Biochemist: The target is a MoaD/ThiS family protein from Nitrososphaerota, or possibly one domain of it: MRVELIGHLKSVVDKDALEVRVEGRVALIEVLRMLPEGLRDVLLKDGKLRPGFLLLLNGSDVRALSKGMETPVSDEDTLTVIPIIHGG

The starting binder is this minibinder: PKNLSKKEVEEMGNEMVSLYRDFAENGGKPDDPEKLQAFANRAKQATPRALAKVLSVFMDKAAEQFPLDEELLYEFLVLVLSAQ

Predicted starting complex, target first:
Amino acid sequence: MRVELIGHLKSVVDKDALEVRVEGRVALIEVLRMLPEGLRDVLLKDGKLRPGFLLLLNGSDVRALSKGMETPVSDEDTLTVIPIIHGG
Amino acid sequence: PKNLSKKEVEEMGNEMVSLYRDFAENGGKPDDPEKLQAFANRAKQATPRALAKVLSVFMDKAAEQFPLDEELLYEFLVLVLSAQ
């Protein structure tokens, strides 16, 4: 599974993308928990996505998906991570 | 889905900056909703990788040109990326 990094996230790992090997299908949140520690610390708190990020799964906003972060993903999917601040 | 050339990525990134500028100057509302919808439709046709490159160009250029308002950025991105 390809994870595309936008903005300052690229500096965390000195890359614009990562490959995360996914066997079969797993929940999207599990892919985030498999990321390198530097990215996990920025993106997650207590295993949950921090506010201030917009996620696209194959170009679609994850919040618009019925299962959200529990959406099953596989090795051919693409995740794009966009840093934003969660507004009120 | 369409791959985008380097030139097309740069062009779309610049257009996105222009759309954001107009959105921010118009009080957080599209200045030209038809132009924004046309961009959103074009972005929807791009491969996820090509779209990520456009977004990277946009974020880098916008950060250089504006003190980015985080709420406006979020609202703008939702409009551009979630348009149907």
């Amino acid at each position: 599974m390809r994870v595309e990094l936008i903005g300052h996230l690229k500096s965390v790992v000195d890359k614009d993308a990562l490959e995360v090997r996914v066997e079969g299908r797993v929940a999207l949140i599990e892919v985030l928990r498999m990321l390198p520690e530097g990215l996990r610390d920025v993106l997650l708190k207590d295993g949950k996505l921090r506010p201030g990020f917009l996620l696209l799964l194959n170009g679609s906003d994850v919040r618009a998906l019925s299962k959200g972060m529990e959406t099953p993903v596989s090795d051919e999917d693409t995740l794009t991570v966009i840093p934003i601040i969660h507004g009120g | 889905p369409k791959n985008l050339s380097k030139k097309e990525v740069e062009e779309m990134g610049n257009e996105m900056v222009s759309l954001y500028r107009d959105f921010a100057e118009n009080g957080g509302k599209p200045d030209d909703p038809e132009k924004l919808q046309a961009f959103a439709n074009r972005a929807k046709q791009a491969t996820p990788r090509a779209l990520a490159k456009v977004l990277s160009v946009f974020m880098d250029k916008a950060a250089e040109q504006f003190p980015l308002d985080e709420e406006l950025l979020y609202e703008f991105l939702v409009l551009v990326l979630s348009a149907q």

Structural biologist: Every structure and outcome here is a computed prediction, not a measurement.

Biochemist: Would you label P48E/L55M a gain, a loss or neutral for binding?

Structural biologist: A large predicted loss. In the parent, our best design so far, both residues sit on helix 3: P48 rests against the target's N58 and T78, and L55 against its I6 and I82. The candidate has no reliable placement on the target. The added charge or the more flexible methionine could be responsible, but the pair doesn't separate them.

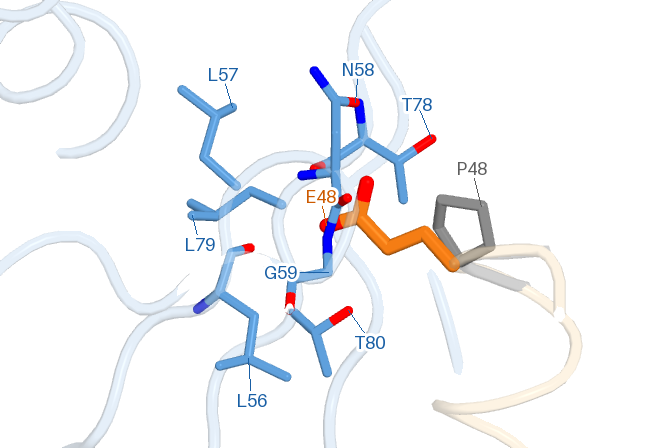
P48E overlaid on the parent's pose near the target's N58 and T78, with the old side chain gray, the new one orange and target residues blue. Here and below, any dashes link polar atoms that lie close in one sampled model; a bond that most other predictions lack is treated as absent in the text.

Biochemist: Suppose we introduce A43L/E70P. What happens to binding?

Structural biologist: Predicted binding increases, and this becomes the parent. Position 43, on helix 2, makes no lasting target contact either way. On helix 4, P70 lies against the target's I85, as the glutamate did. An uncharged ring may suit that hydrophobic neighbor better, though L43 could also help indirectly.

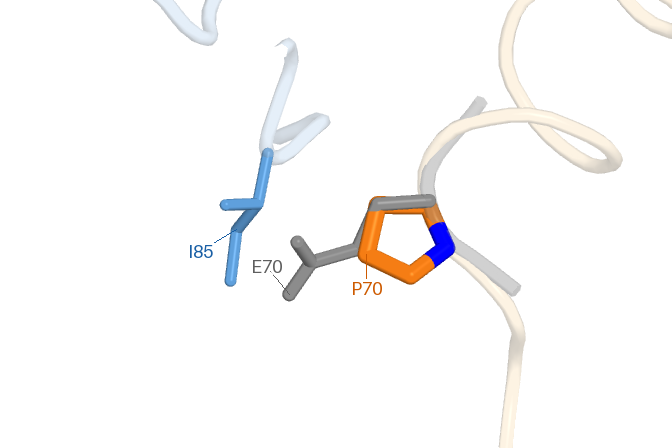
E70P beside the target's I85.

Biochemist: Is A52Y an improvement over the parent?

Structural biologist: No, it's predicted to be a long step backward. The binder's A52, on helix 3, sits against the target's E4, and with tyrosine the model cannot settle on a pose. I infer that there is room for a methyl group but not an aromatic ring.

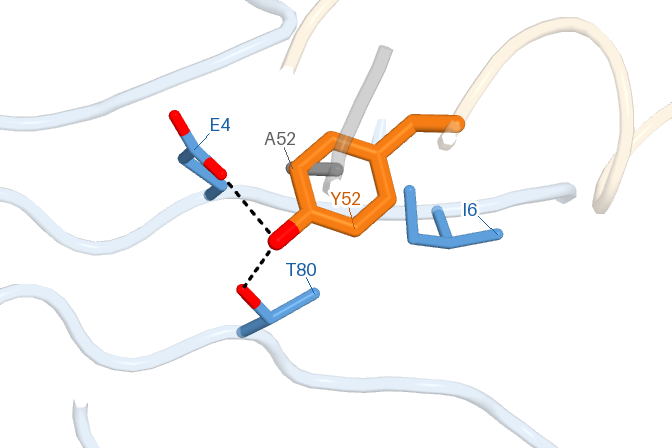
A52Y near the target's E4, I6 and T80.

Biochemist: Does L55Y strengthen the binder's hold?

Structural biologist: No, modelled binding gets much weaker. In this parent, L55 touches the target's I82. Tyrosine keeps that contact, reaches I6 and hydrogen-bonds to the backbone of P83, but the binder shifts. Its P48 leaves the target's N58 and T78 for E4, and its A52 loses E4. Its R49 gains a salt bridge to the target's D16, and its Y74 meets L54. The ring seems to buy new contacts by displacing a better arrangement.

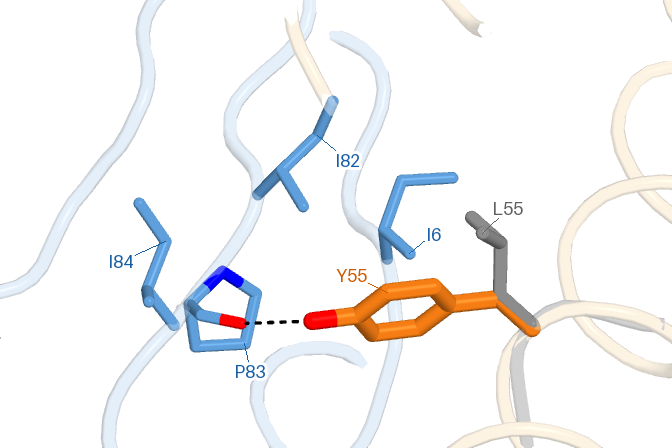
L55Y near the target's I6, I82 and P83, with the old binder overlaid on the new pose.

Biochemist: Say we engineer in L73F. Gain, loss or no real change?

Structural biologist: A predicted loss. L73, on helix 4, leans on the target's I84. Phenylalanine meets I85 instead, as does the binder's L68. Those additions apparently don't make up for leaving I84.

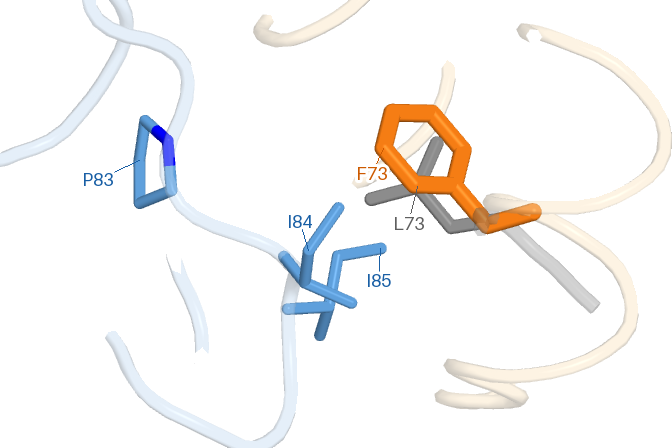
L73F near the target's P83, I84 and I85.

Biochemist: How would you label L73I?

Structural biologist: A large computed loss. Isoleucine gives up the target's I84 and finds no other consistent partner. It is as large as leucine but branches closer to the backbone, so with both replacements faring worse, shape appears to matter beyond hydrophobicity.

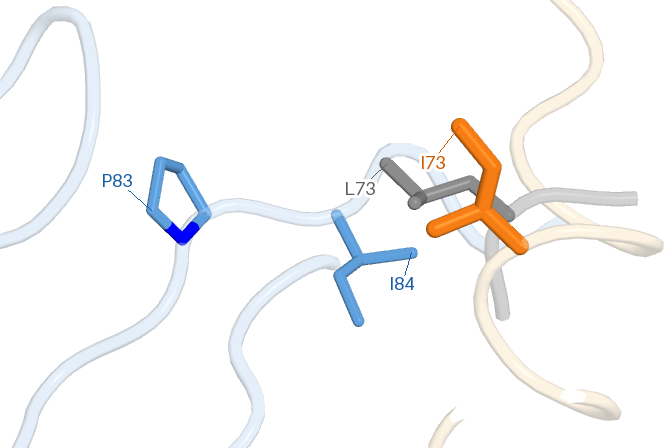
L73I near the target's P83 and I84.

Biochemist: What happens to binding with P48Y/L55N?

Structural biologist: It drops sharply in the prediction. The parent's P48 touches the target's N58 and T78, and its L55 touches I82, whereas the candidate has no dependable pose. A polar amide is a poor chemical match for isoleucine, and tyrosine may crowd position 48, but neither is isolated here.

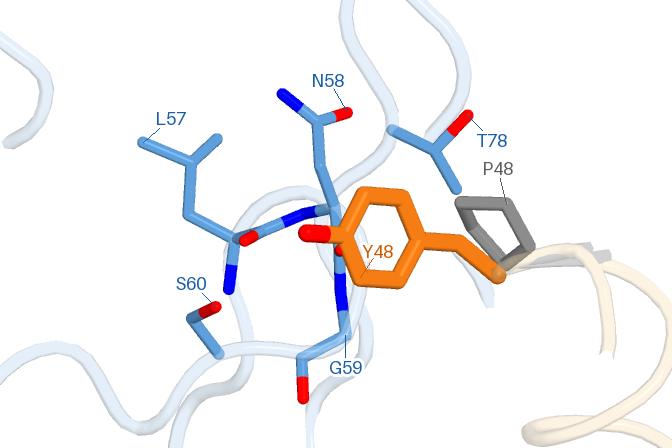
P48Y overlaid on the parent's pose near the target's N58, G59 and T78.

Biochemist: Does E71G improve on the parent?

Structural biologist: No, it's predicted to be on par, so the parent stays. This helix 4 position has no sustained target contact as either residue, which may be why removing its side chain matters so little.

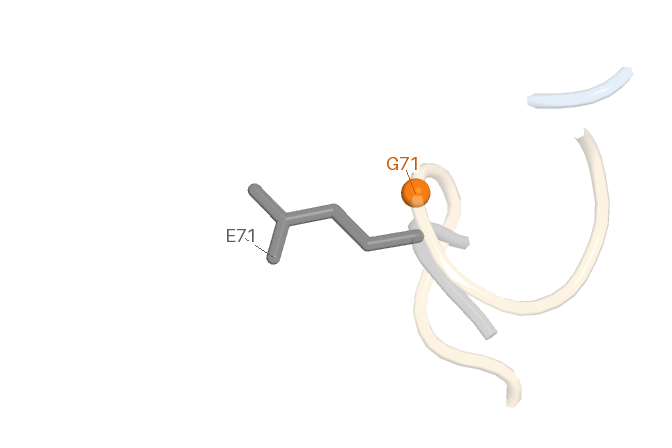
E71G, with no target residue close enough to be drawn.

Biochemist: Does P48Q/S56N tighten the hold on the target?

Structural biologist: Yes, it strengthens predicted binding, and both edits carry forward. Q48 keeps proline's contacts with the target's N58 and T78 and adds a hydrogen bond to the backbone of G59. Further along helix 3, S56 hydrogen-bonded only to the target's K10. N56 retains that bond, nestles against I6 and K10, and hydrogen-bonds to the backbone of L5 and G7. The binder's L55 also regains the target's I6. Amides can both donate and accept hydrogen bonds, which plausibly suits this exposed backbone, though I can't divide the credit.

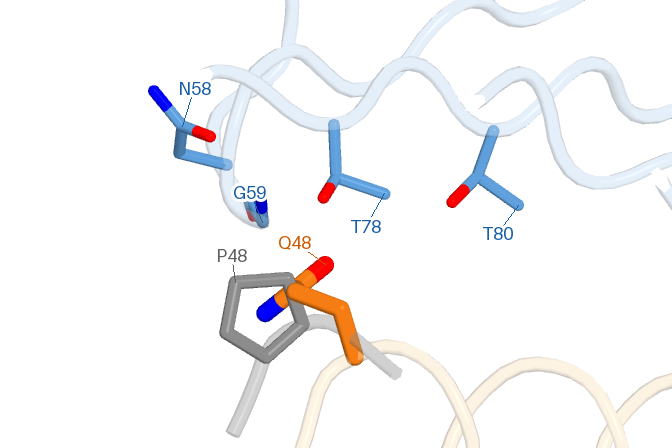
P48Q near the target's N58, G59 and T78.

Biochemist: Say we put in L55Y/N56W. Gain, loss or no real change?

Structural biologist: A heavy predicted loss, with no trustworthy pose. The edits replace the leucine lying on the target's I6 and I82 and the asparagine bonded to its L5, G7 and K10. Tryptophan is unlikely to reproduce those bonds, but L55Y already did badly alone, so tryptophan's share is unknown.

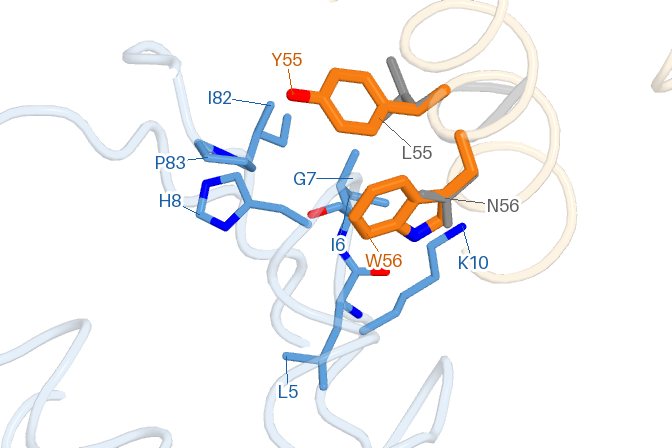
L55Y/N56W overlaid on the parent's pose near the target's L5, I6, G7, K10 and I82.

Biochemist: Gain, loss or neutral for L55F/L77M?

Structural biologist: A large modelled loss. The parent's L55 covers the target's I6 and I82, and its L77, on helix 4, meets L54. Both replacements are hydrophobic, yet the candidate's placement becomes uncertain. Phenylalanine may crowd the site as tyrosine seemed to, although methionine could contribute.

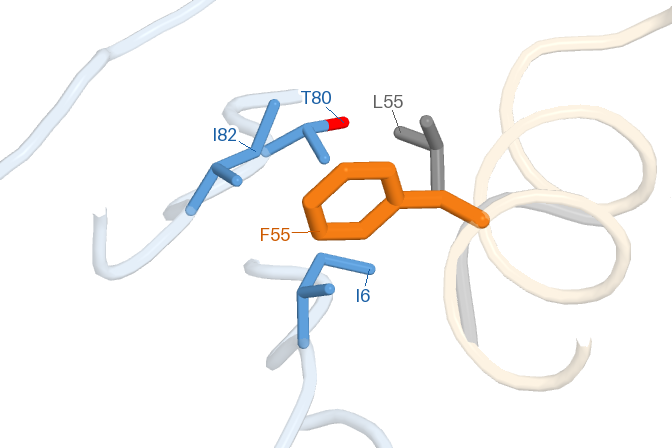
L55F overlaid on the parent's pose near the target's I6, T80 and I82.

Biochemist: Suppose we introduce R49K/L77I. What does binding do?

Structural biologist: It's expected to decrease steeply. R49, on helix 3, sits near the target's R2, a like charge, while K49 only grazes the target's E4. I77 still meets the target's L54, as leucine did. The contacts don't explain so large a drop.

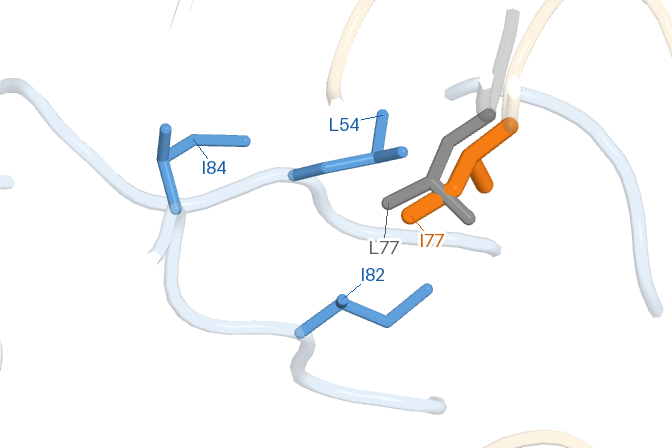
L77I near the target's L54, I82 and I84.

Biochemist: Is L68I an improvement?

Structural biologist: No, the prediction puts it level with the parent, which we keep. Neither side chain at this binder loop position holds on to the target, so the change in branching probably has little to disturb.

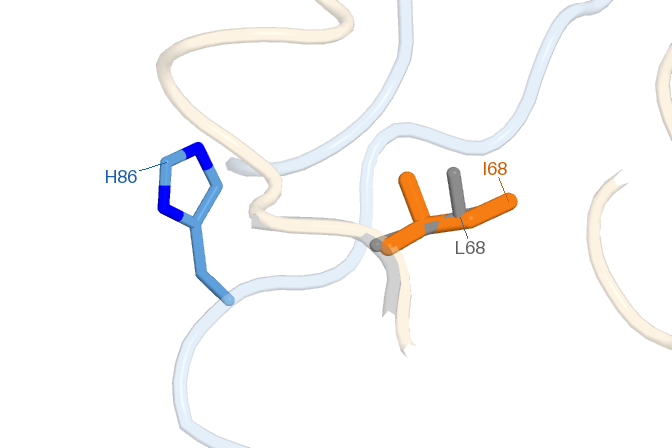
L68I near the target's H86.

Biochemist: Does L77W strengthen binding?

Structural biologist: No, predicted binding gets far weaker. Leucine fits against the target's L54, while tryptophan leaves the binder without a convincing pose. The site may demand leucine's particular shape, which would also fit the losses in the pairs containing methionine and isoleucine here.

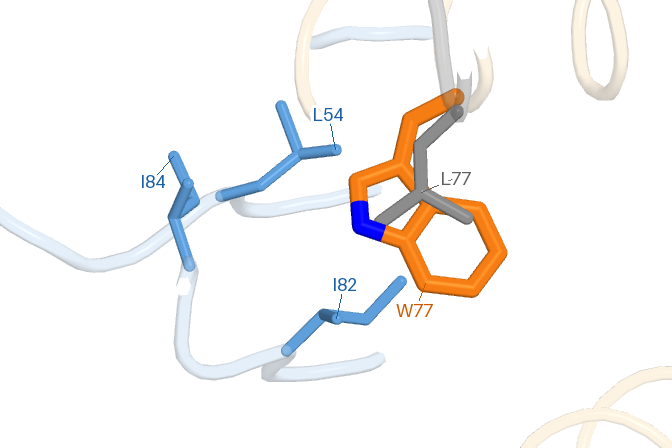
L77W near the target's L54, I82 and I84.

Biochemist: Say we engineer in Y74E. Gain, loss or no real change?

Structural biologist: A predicted gain, making this the new parent. Y74, on helix 4, lies against the target's R63 and hydrogen-bonds to it. Glutamate forms a salt bridge with that arginine and also touches the target's I84. This edit comes alone, so the credit is its own, and the likely reason is the pairing of opposite charges.

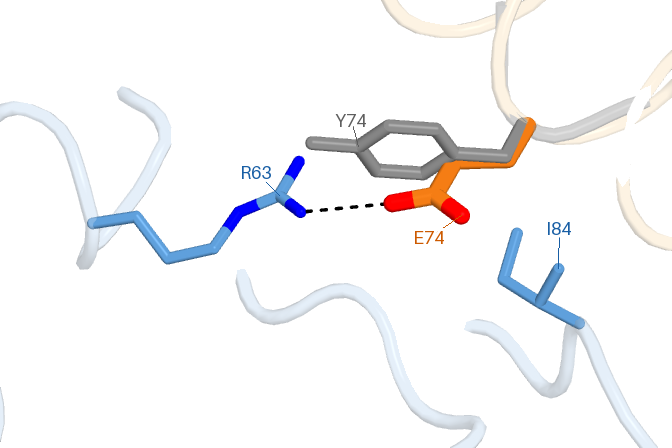
Y74E beside the target's R63 and I84.

Biochemist: What label does K2I/P70D get?

Structural biologist: A large predicted loss, with no well-defined pose. K2 is in a binder loop without regular target contact, whereas P70 rests on the target's I85. I suspect aspartate's charge beside that hydrophobic residue, though K2I isn't cleared.

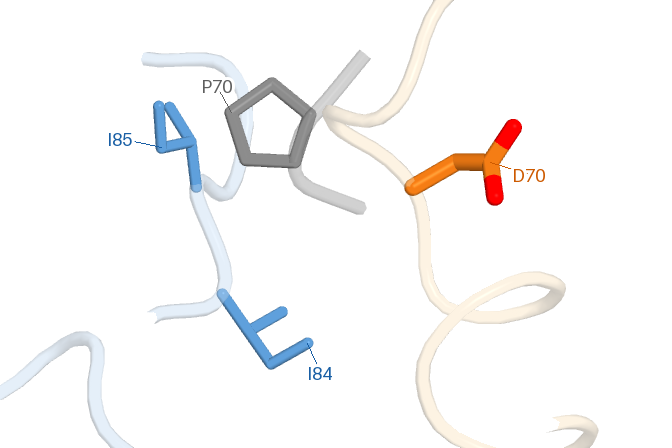
P70D near the target's I84 and I85.

Biochemist: And what happens with A63E/P70D?

Structural biologist: Computed binding decreases sharply, and the pose is again unresolved. The binder's A63, on helix 3, has no stable target contact, and the proline against the target's I85 is again replaced. Two losses sharing P70D add to the suspicion, but A63E could be harmful too.

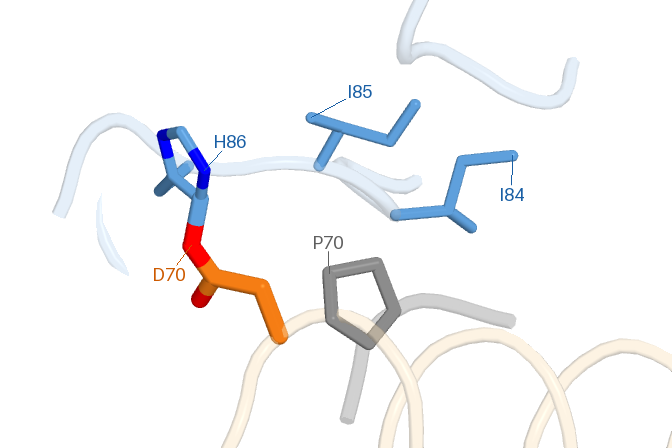
P70D near the target's I84, I85 and H86.

Biochemist: Is V9A/A63E better than the parent?

Structural biologist: No, it's a big step backward in the prediction. Neither V9, on helix 1, nor A63 consistently touches the target, yet the candidate can't be placed reliably. Contacts offer no explanation, though the binder's own fold might be disturbed. Since A63E appears in this loss too, the previous one can't be pinned on P70D.

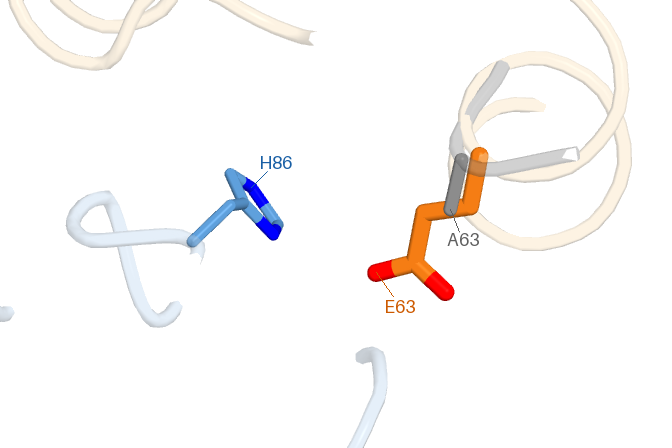
A63E near the target's H86.

Biochemist: Does K7E/D60E strengthen the hold?

Structural biologist: No, predicted binding stays roughly where it was, and the parent stands. Position 7, on the binder's helix 1, makes no persistent contact either way. On helix 3, D60 forms a salt bridge with the target's K10 that the longer glutamate loses, and the binder's M59 comes off the target's I6. Those contacts may be dispensable, unless K7E somehow compensates.

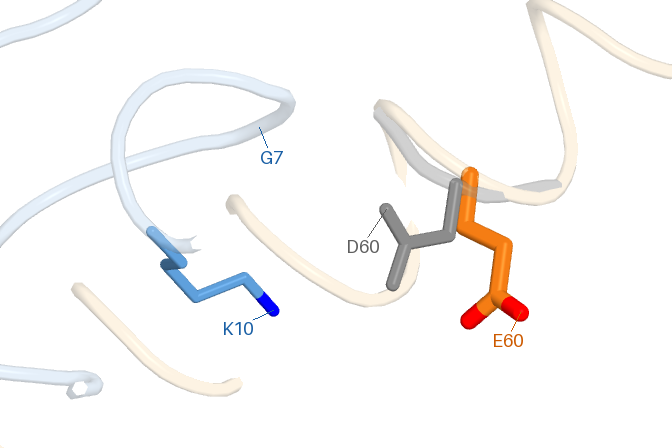
D60E near the target's G7 and K10.

Biochemist: Which design comes out best overall?

Structural biologist: The one carrying A43L/P48Q/S56N/E70P/Y74E, which has a confidently modelled interface and is predicted to bind far better than the start: PKNLSKKEVEEMGNEMVSLYRDFAENGGKPDDPEKLQAFANRLKQATQRALAKVLNVFMDKAAEQFPLDPELLEEFLVLVLSAQ

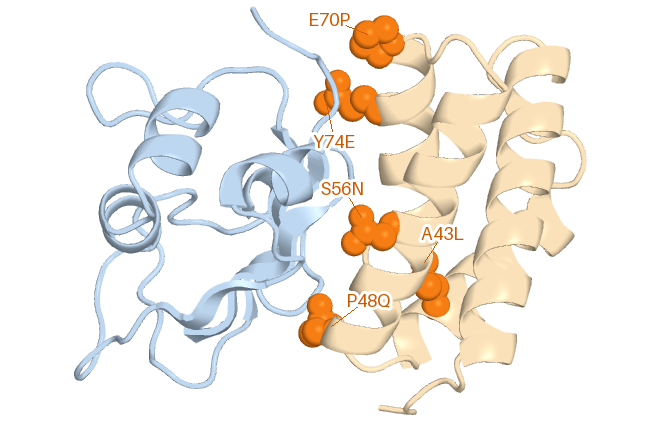
The whole final complex, with the target pale blue, the binder pale orange and side chains that differ from the start as orange spheres.

Biochemist: So what does this target want from a binder?

Structural biologist: The predictions favor closely fitting nonpolar side chains on helices 3 and 4, flanked by well-placed polar ones. Keep the binder's A52 small against the target's E4. Keep leucine at 55 for the target's I6 and I82, at 73 for its I84, and at 77 for its L54. Proline at 70 seems to suit the target's I85, though it arrived together with L43.

Among polar residues, the predictions favor the amide pair: Q48 reaching the target's G59 backbone, and N56 bonding to its L5, G7 and K10. They also favor glutamate at 74 opposite the target's R63. The binder's M59 and D60 touch the target's I6 and K10 but look less critical, and the edits at 68 and 71 make little difference.

They argue against large aromatics at 52, 55, 73 and 77, and against treating isoleucine as equivalent to leucine at 73. P70D and A63E are suspect, though neither appears alone. Extra contacts are no guarantee of better predicted binding when they come at the cost of the existing fit.